# Fitting a nanobody to a Streptomyces monooxygenase

How can a binder grip a surface with so few polar side chains? This site on a Streptomyces antibiotic biosynthesis monooxygenase offers a helix rich in alanine and leucine, followed by a loop with exposed backbone and acidic residues nearby.

Target: MIIVHGTTHVAPESRDAFLEEAKGTIALSLAEAGCMAYTCSEDITRPGTFHWIEEWADLETFNAHADAAHHLDFIRALADSTRIIRSAPPSGTYFDAEPLDAQRRAAMGFSISSAPGHIPS

Starting nanobody: EVQLVESGGGLVQTGGSLRLSCTASGSISSIKFIGWYRQVPGTQYELVAGITSSGYIYYEDSVKGRFTISRDNAKNTLYLQMNSLKPEDTGMYYCAGNFRGRKDRSWGQGTQVTVSS

Modelled complex:
């Protein structure tokens, strides 16, 4: 599975245009073969910063998405003179991973004492 | 496994209306996305309209204002109301959805829509 964590930084004046474009590309991406998840969330501690989480079944389906016309059009809309990005360029991190099911987690020794609030980020 | 079955296609004159139905054999509450696709043979599938799990509705530009997508959760049924039909709306219409925990899109068998001039 290919997992993507991306970030976009949006100027306040561009927020409504960004949200409209983002909703469209989310719907079109979720309609693609191999799309397991495709979400965009605003960082509640950093207004105007948006986090993207994508999950793709394999590299073939991710590459098809990366080359899809709607995705390229969205990337161009972000890069164009719309001033959607007023700070650092967008970033992304890619993972090749599989979810750990309950059987695998038990075999590895996962514990409820390792709740997310007790683990340094 | 969720099975999808379309109905409601047919022959209609320009300016006419049709209502397509897509009934799921299982709960559609596990949907990430469900929508209507169309294809003229030998061409790519085109997404016509869709609904995300959050309830956001997408329409392709050529059908906005003419087509309305809706669902009835009690009946596990997706609808496409097609008004002011044009010859270019002619094609095979498929219901398809992406479901939680599945890699592959689930497809119906398709229903033919033919719009005569």
């Amino acid at each position: 599975m290919i997992i993507v964590h991306g970030t976009t930084h949006v100027a306040p004046e561009s927020r409504d245009a960004f949200l409209e474009e983002a909703k469209g590309t989310i719907a079109l991406s979720l309609a693609e073969a191999g799309c397991m998840a495709y979400t965009c969330s605003e960082d509640i501690t950093r207004p105007g910063t948006f986090h993207w989480i994508e999950e793709w079944a394999d590299l073939e389906t991710f590459n098809a998405h990366a080359d899809a016309a709607h995705h390229l059009d969205f990337i161009r809309a972000l890069a164009d003179s719309t001033r959607i990005i007023r700070s650092a360029p967008p970033s992304g991190t890619y993972f090749d991973a599989e979810p750990l099911d309950a059987q695998r987690r038990a075999a590895m020794g996962f514990s409820i004492s390792s709740a997310p609030g007790h683990i340094p980020s | 496994e969720v099975q999808l079955v379309e109905s409601g296609g047919g022959l209609v004159q320009t300016g006419g209306s049709l209502r397509l139905s897509c009934t799921a054999s299982g709960s559609i509450s596990s949907i990430k996305f469900i929508g209507w696709y169309r294809q003229v043979p030998g061409t790519q599938y085109e997404l016509v309209a869709g609904i995300t799990s959050s309830g956001y509705i997408y329409y392709e530009d050529s059908v906005k204002g003419r087509f309305t997508i809706s669902r009835d959760n009690a009946k596990n049924t997706l609808y496409l109301q097609m008004n002011s039909l044009k010859p270019e709306d002619t094609g095979m219409y498929y219901c398809a959805g992406n479901f939680r925990g599945r890699k592959d899109r689930s497809w119906g068998q398709g229903t033919q829509v033919t719009v005569s001039s």

Numbering runs sequentially along each chain, without an antibody scheme. All structures and outcomes here are model predictions, and experiments might disagree. Each mutant carries one nanobody substitution and is compared with the incumbent, the best design so far, which stays unless beaten.

## Isoleucine in place of Lys103

Can a branched hydrocarbon replace this CDR3 lysine?

Result: The mutant ranks worse. Lysine lies against the target's Met36 and Ala57, while isoleucine yields no reliable pose. Reach or charge may matter here.

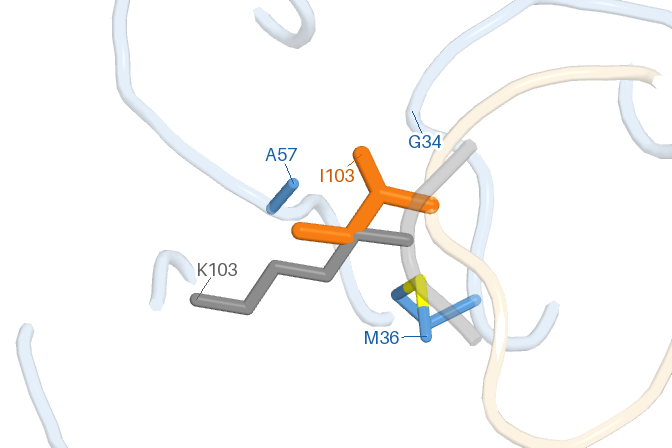
Isoleucine (orange) in place of Lys103 (gray), with target Gly34, Met36 and Ala57 (blue). Each close-up shows one of several predicted models, with close polar atoms joined by dashes; some don't hold up in repeat predictions, and the text doesn't count them.

## Aspartate in place of Tyr58

What does an acid do at this CDR2 position?

Result: Computed binding goes down. Tyrosine covers the target's Ala27 and Leu28, and the mutant cannot be placed confidently. A short carboxylate probably suits that nonpolar patch poorly.

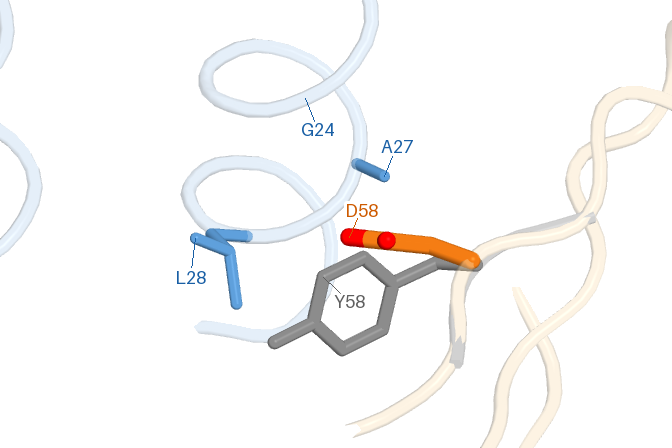
Aspartate in place of Tyr58, overlaid on the earlier pose, with target Ala27 and Leu28.

## Proline in place of Phe33

Will a different kind of ring serve in CDR1?

Result: Proline is predicted to be damaging. Phenylalanine rests on the target's Leu30 and Ala31, whereas the mutant's pose is uncertain. Proline offers less surface and may distort the backbone.

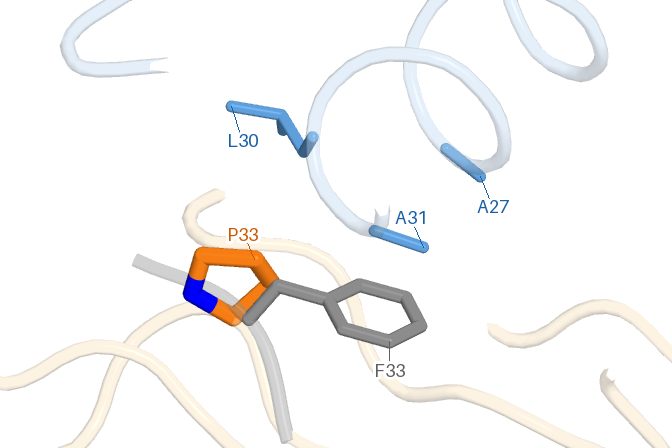
Proline in place of Phe33, overlaid on the earlier pose, with target Leu30 and Ala31.

## Tryptophan in place of Tyr56

How does a larger aromatic fare here in CDR2?

Result: It ranks worse. Tyrosine touches the target's Lys23 and Ala27, but no dependable arrangement emerges with tryptophan, whose double ring may be too bulky.

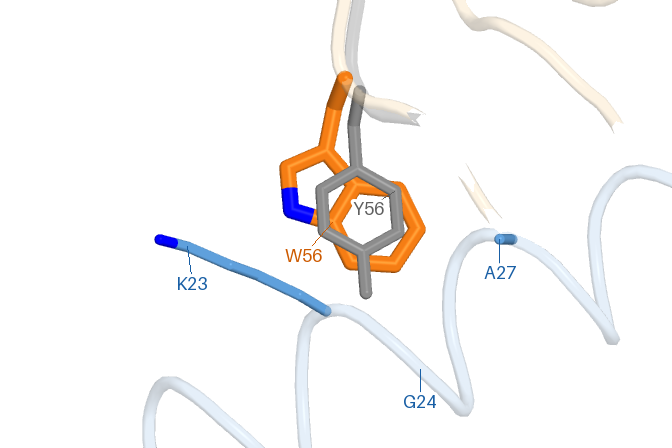
Tryptophan in place of Tyr56, with target Lys23 and Ala27.

## Isoleucine in place of Tyr56

What about an aliphatic side chain at the same spot?

Result: Computed binding goes up, and this mutant becomes the incumbent. Isoleucine keeps contact with the target's Lys23 and trades Ala27 for Ile26, suggesting that a compact hydrocarbon fits the helix better. The gain comes despite the binder's Tyr58 leaving target Ala27 and its Arg105 losing a hydrogen bond to the target's Ala31 backbone.

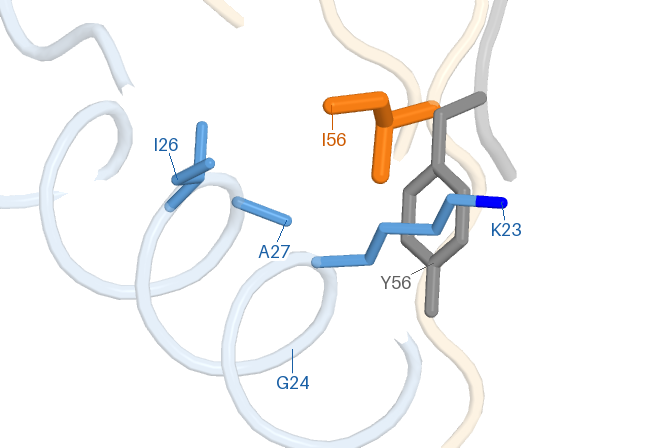
Isoleucine in place of Tyr56, with target Lys23, Ile26 and Ala27.

## Methionine in place of Lys103

Can a long, flexible, neutral chain stand in for lysine?

Result: Methionine is predicted to diminish binding sharply, and leaves no trustworthy pose. In this incumbent, lysine touches the target's Ala57, makes a salt bridge with its Asp58 and shares a backbone-to-backbone hydrogen bond with its Gly34. Both neutral replacements fare worse, which points to the charge.

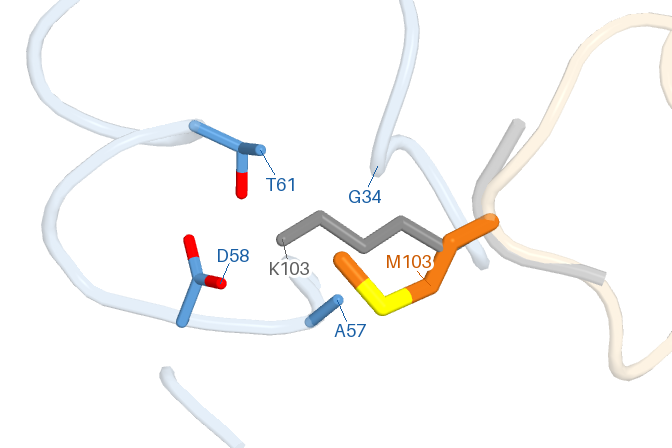
Methionine in place of Lys103, with target Gly34, Ala57 and Asp58.

## Glycine in place of Asn98

What happens without this CDR3 side chain?

Result: The mutant ranks worse. Asparagine hydrogen-bonds to the target's backbone at Leu30, Ala31 and Glu32, while glycine keeps no lasting contact. The binder's Arg105 regains its bond to target Ala31, apparently too little to compensate.

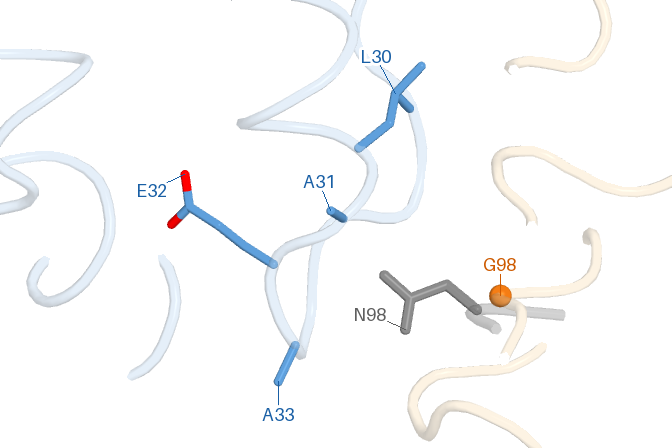
Glycine in place of Asn98, with target Leu30, Ala31 and Glu32.

## Valine in place of Thr52

Does swapping a hydroxyl for a methyl matter in CDR2?

Result: Computed binding goes down steeply. Threonine sits against the target's Ala27 and Leu30, yet similarly shaped valine gives no convincing pose. These contacts do not explain the loss, though the hydroxyl might support the binder's own loop.

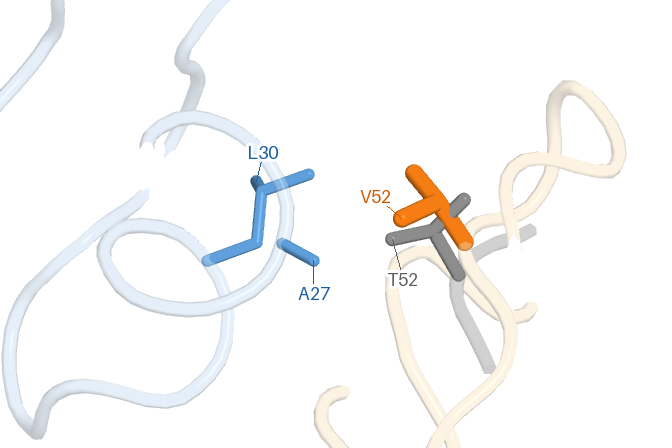
Valine in place of Thr52, with target Ala27 and Leu30.

## Phenylalanine in place of Thr52

How is an aromatic ring received there?

Result: It is predicted to be very damaging. Threonine's fit against target Ala27 and Leu30 gives way to an uncertain pose. Crowding is plausible, but valine shows that size cannot be the whole story.

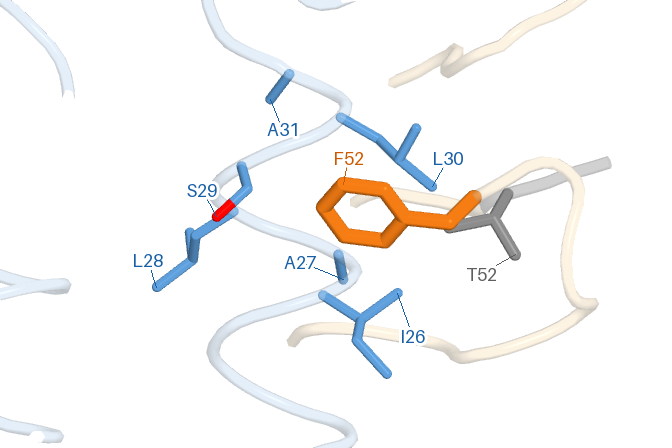
Phenylalanine in place of Thr52, overlaid on the earlier pose, with target Ala27 and Leu30.

## Tyrosine in place of Phe33

What does one added hydroxyl do?

Result: This mutant ranks far worse and cannot be positioned reliably. Phenylalanine now spans the target's Ala27, Leu30 and Ala31, where a hydroxyl may lack room or a hydrogen-bonding partner.

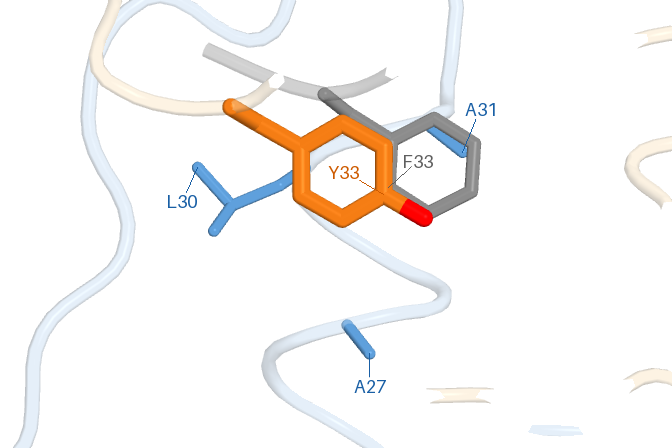
Tyrosine in place of Phe33, with target Ala27, Leu30 and Ala31.

## Valine in place of Tyr58

Would a small hydrocarbon suit this position?

Result: Valine is predicted to diminish binding. It keeps tyrosine's contact with target Leu28 and adds Ala27, and the binder's framework Tyr37 gains a hydrogen bond to the target's Ala31 backbone. However, the binder's Thr52 leaves target Leu30, and its Asn98 loses bonds to target Ala31 and Glu32. Those losses may outweigh the gains.

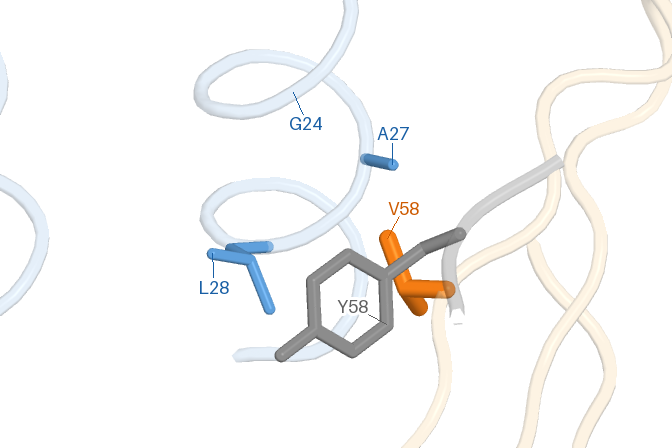
Valine in place of Tyr58, with target Ala27 and Leu28.

## Proline in place of Thr52

Can this part of CDR2 take a constrained backbone?

Result: Computed binding goes far down, with no credible pose to replace threonine's contacts with target Ala27 and Leu30. Like valine and phenylalanine, proline lacks the hydroxyl, which may be the common cause.

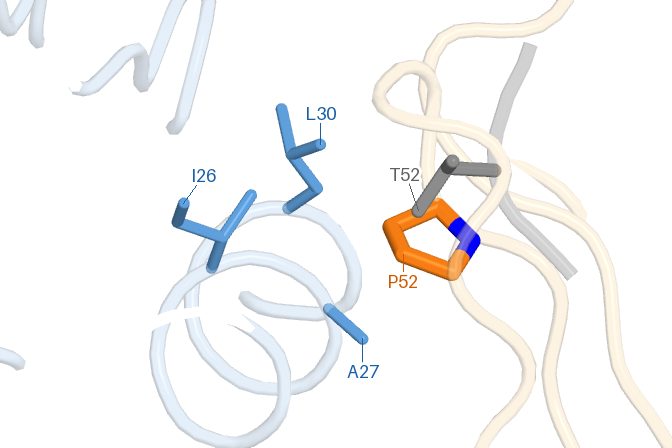
Proline in place of Thr52, overlaid on the earlier pose, with target Ala27 and Leu30.

## Histidine in place of Tyr58

How does a smaller aromatic compare?

Result: Histidine is predicted to be tolerated, ranking about level, so the incumbent keeps tyrosine. Either ring meets the target's Leu28, and the binder's Asn98 gains packing against target Ala31. Given aspartate and valine, a flat ring seems to be what counts.

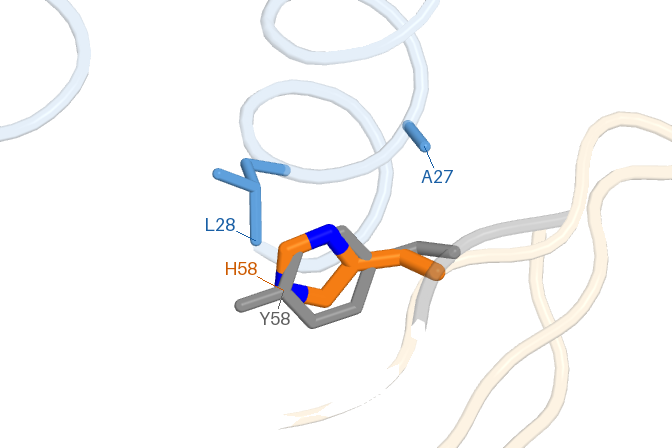
Histidine in place of Tyr58, with target Ala27 and Leu28.

## Leucine in place of Arg105

What follows from removing this CDR3 charge?

Result: Leucine is predicted to boost binding and joins Ile56 in the new incumbent. Arginine only grazes the target's Ala31, whereas leucine settles against Ala33, a likely hydrophobic gain. The binder's Asn98 also shifts a hydrogen bond from the target's Ala31 backbone to that of Cys35, and its Lys103 gains a salt bridge with target Glu60.

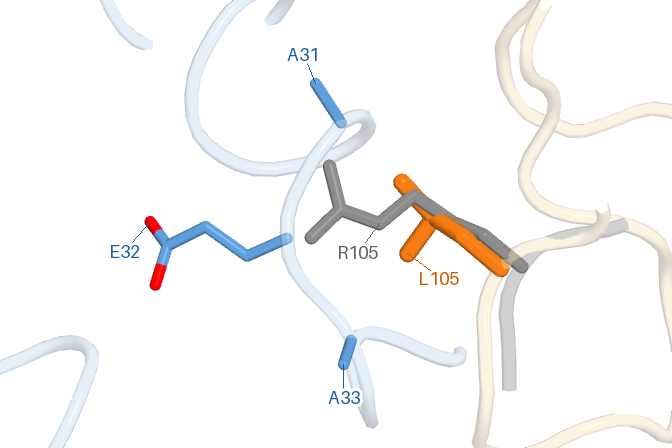
Leucine in place of Arg105, with target Ala31 and Ala33.

## Arginine in place of Lys32

Are the two basic residues interchangeable here in CDR1?

Result: Arginine ranks better and is carried forward. Lysine lies against the target's Cys35 and Met36, while arginine packs against Met36 and hydrogen-bonds to its backbone. That bond may explain the gain, although the binder's Asn98 loses its bond to target Glu32.

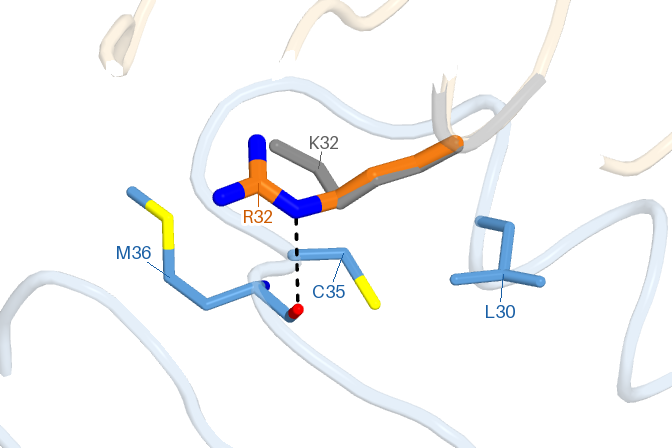
Arginine in place of Lys32, with target Cys35 and Met36.

## Leucine in place of Phe33

Can an aliphatic chain do this ring's job?

Result: Computed binding goes down. Leucine touches the same target residues, Ala27, Leu30 and Ala31. The binder's Tyr37 even gains packing and a backbone hydrogen bond at target Ala31, and its Leu47 reaches target Leu28. The contacts leave the decline unexplained, but phenylalanine may fill the space better.

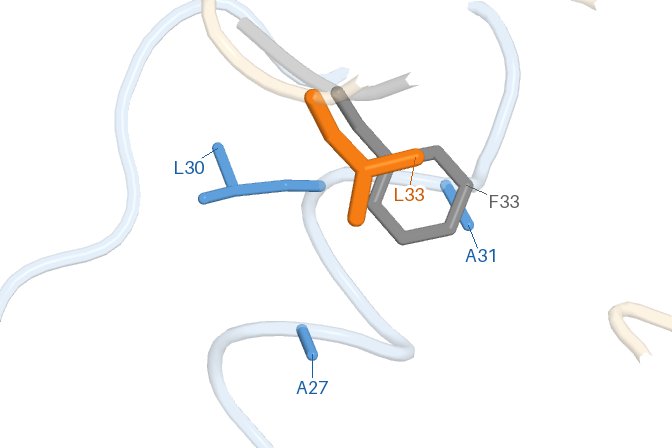
Leucine in place of Phe33, with target Ala27, Leu30 and Ala31.

## Aspartate in place of Leu105

How does a negative charge fare here?

Result: The mutant ranks far worse, with no reliable pose. Leucine covers the target's Ala33, a surface that probably cannot repay the cost of stripping water from a carboxylate.

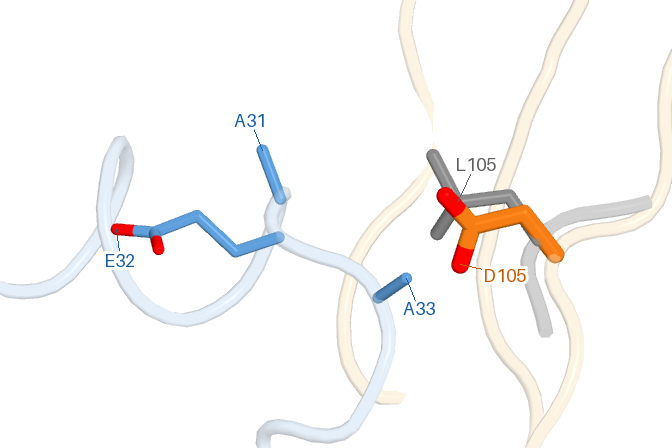
Aspartate in place of Leu105, overlaid on the earlier pose, with target Glu32 and Ala33.

## What the target wants

The best design carries isoleucine in place of Tyr56, leucine in place of Arg105 and arginine in place of Lys32. It ranks far better than the start, with moderate confidence in its predicted interface.

Final nanobody: EVQLVESGGGLVQTGGSLRLSCTASGSISSIRFIGWYRQVPGTQYELVAGITSSGIIYYEDSVKGRFTISRDNAKNTLYLQMNSLKPEDTGMYYCAGNFRGRKDLSWGQGTQVTVSS

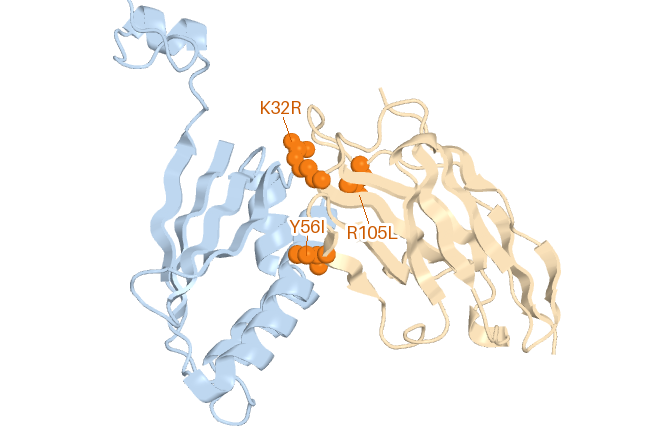
The final complex, with the target pale blue, the binder pale orange and the substituted side chains as orange spheres.

Along the helix, the predictions favor close-fitting side chains. The binder's Phe33 covers target Ala27, Leu30 and Ala31, with Thr52 beside it on Ala27 and Leu30. Compact, nonpolar Ile56 meets target Lys23 and Ile26, and tyrosine or histidine at binder position 58 covers target Leu28.

Around the loop, they favor hydrogen bonds to the target's backbone, from the binder's Asn98 to Leu30 and Cys35 and from its Arg32 to Met36. They also favor the binder's positive Lys103 beside target Asp58 and its hydrophobic Leu105 on target Ala33.

On the binder, the predictions argue against acids at 58 or 105, valine at 58, tryptophan at 56, glycine at 98, neutral hydrophobic chains at 103, and every tested replacement of Phe33 or Thr52, however conservative it looks.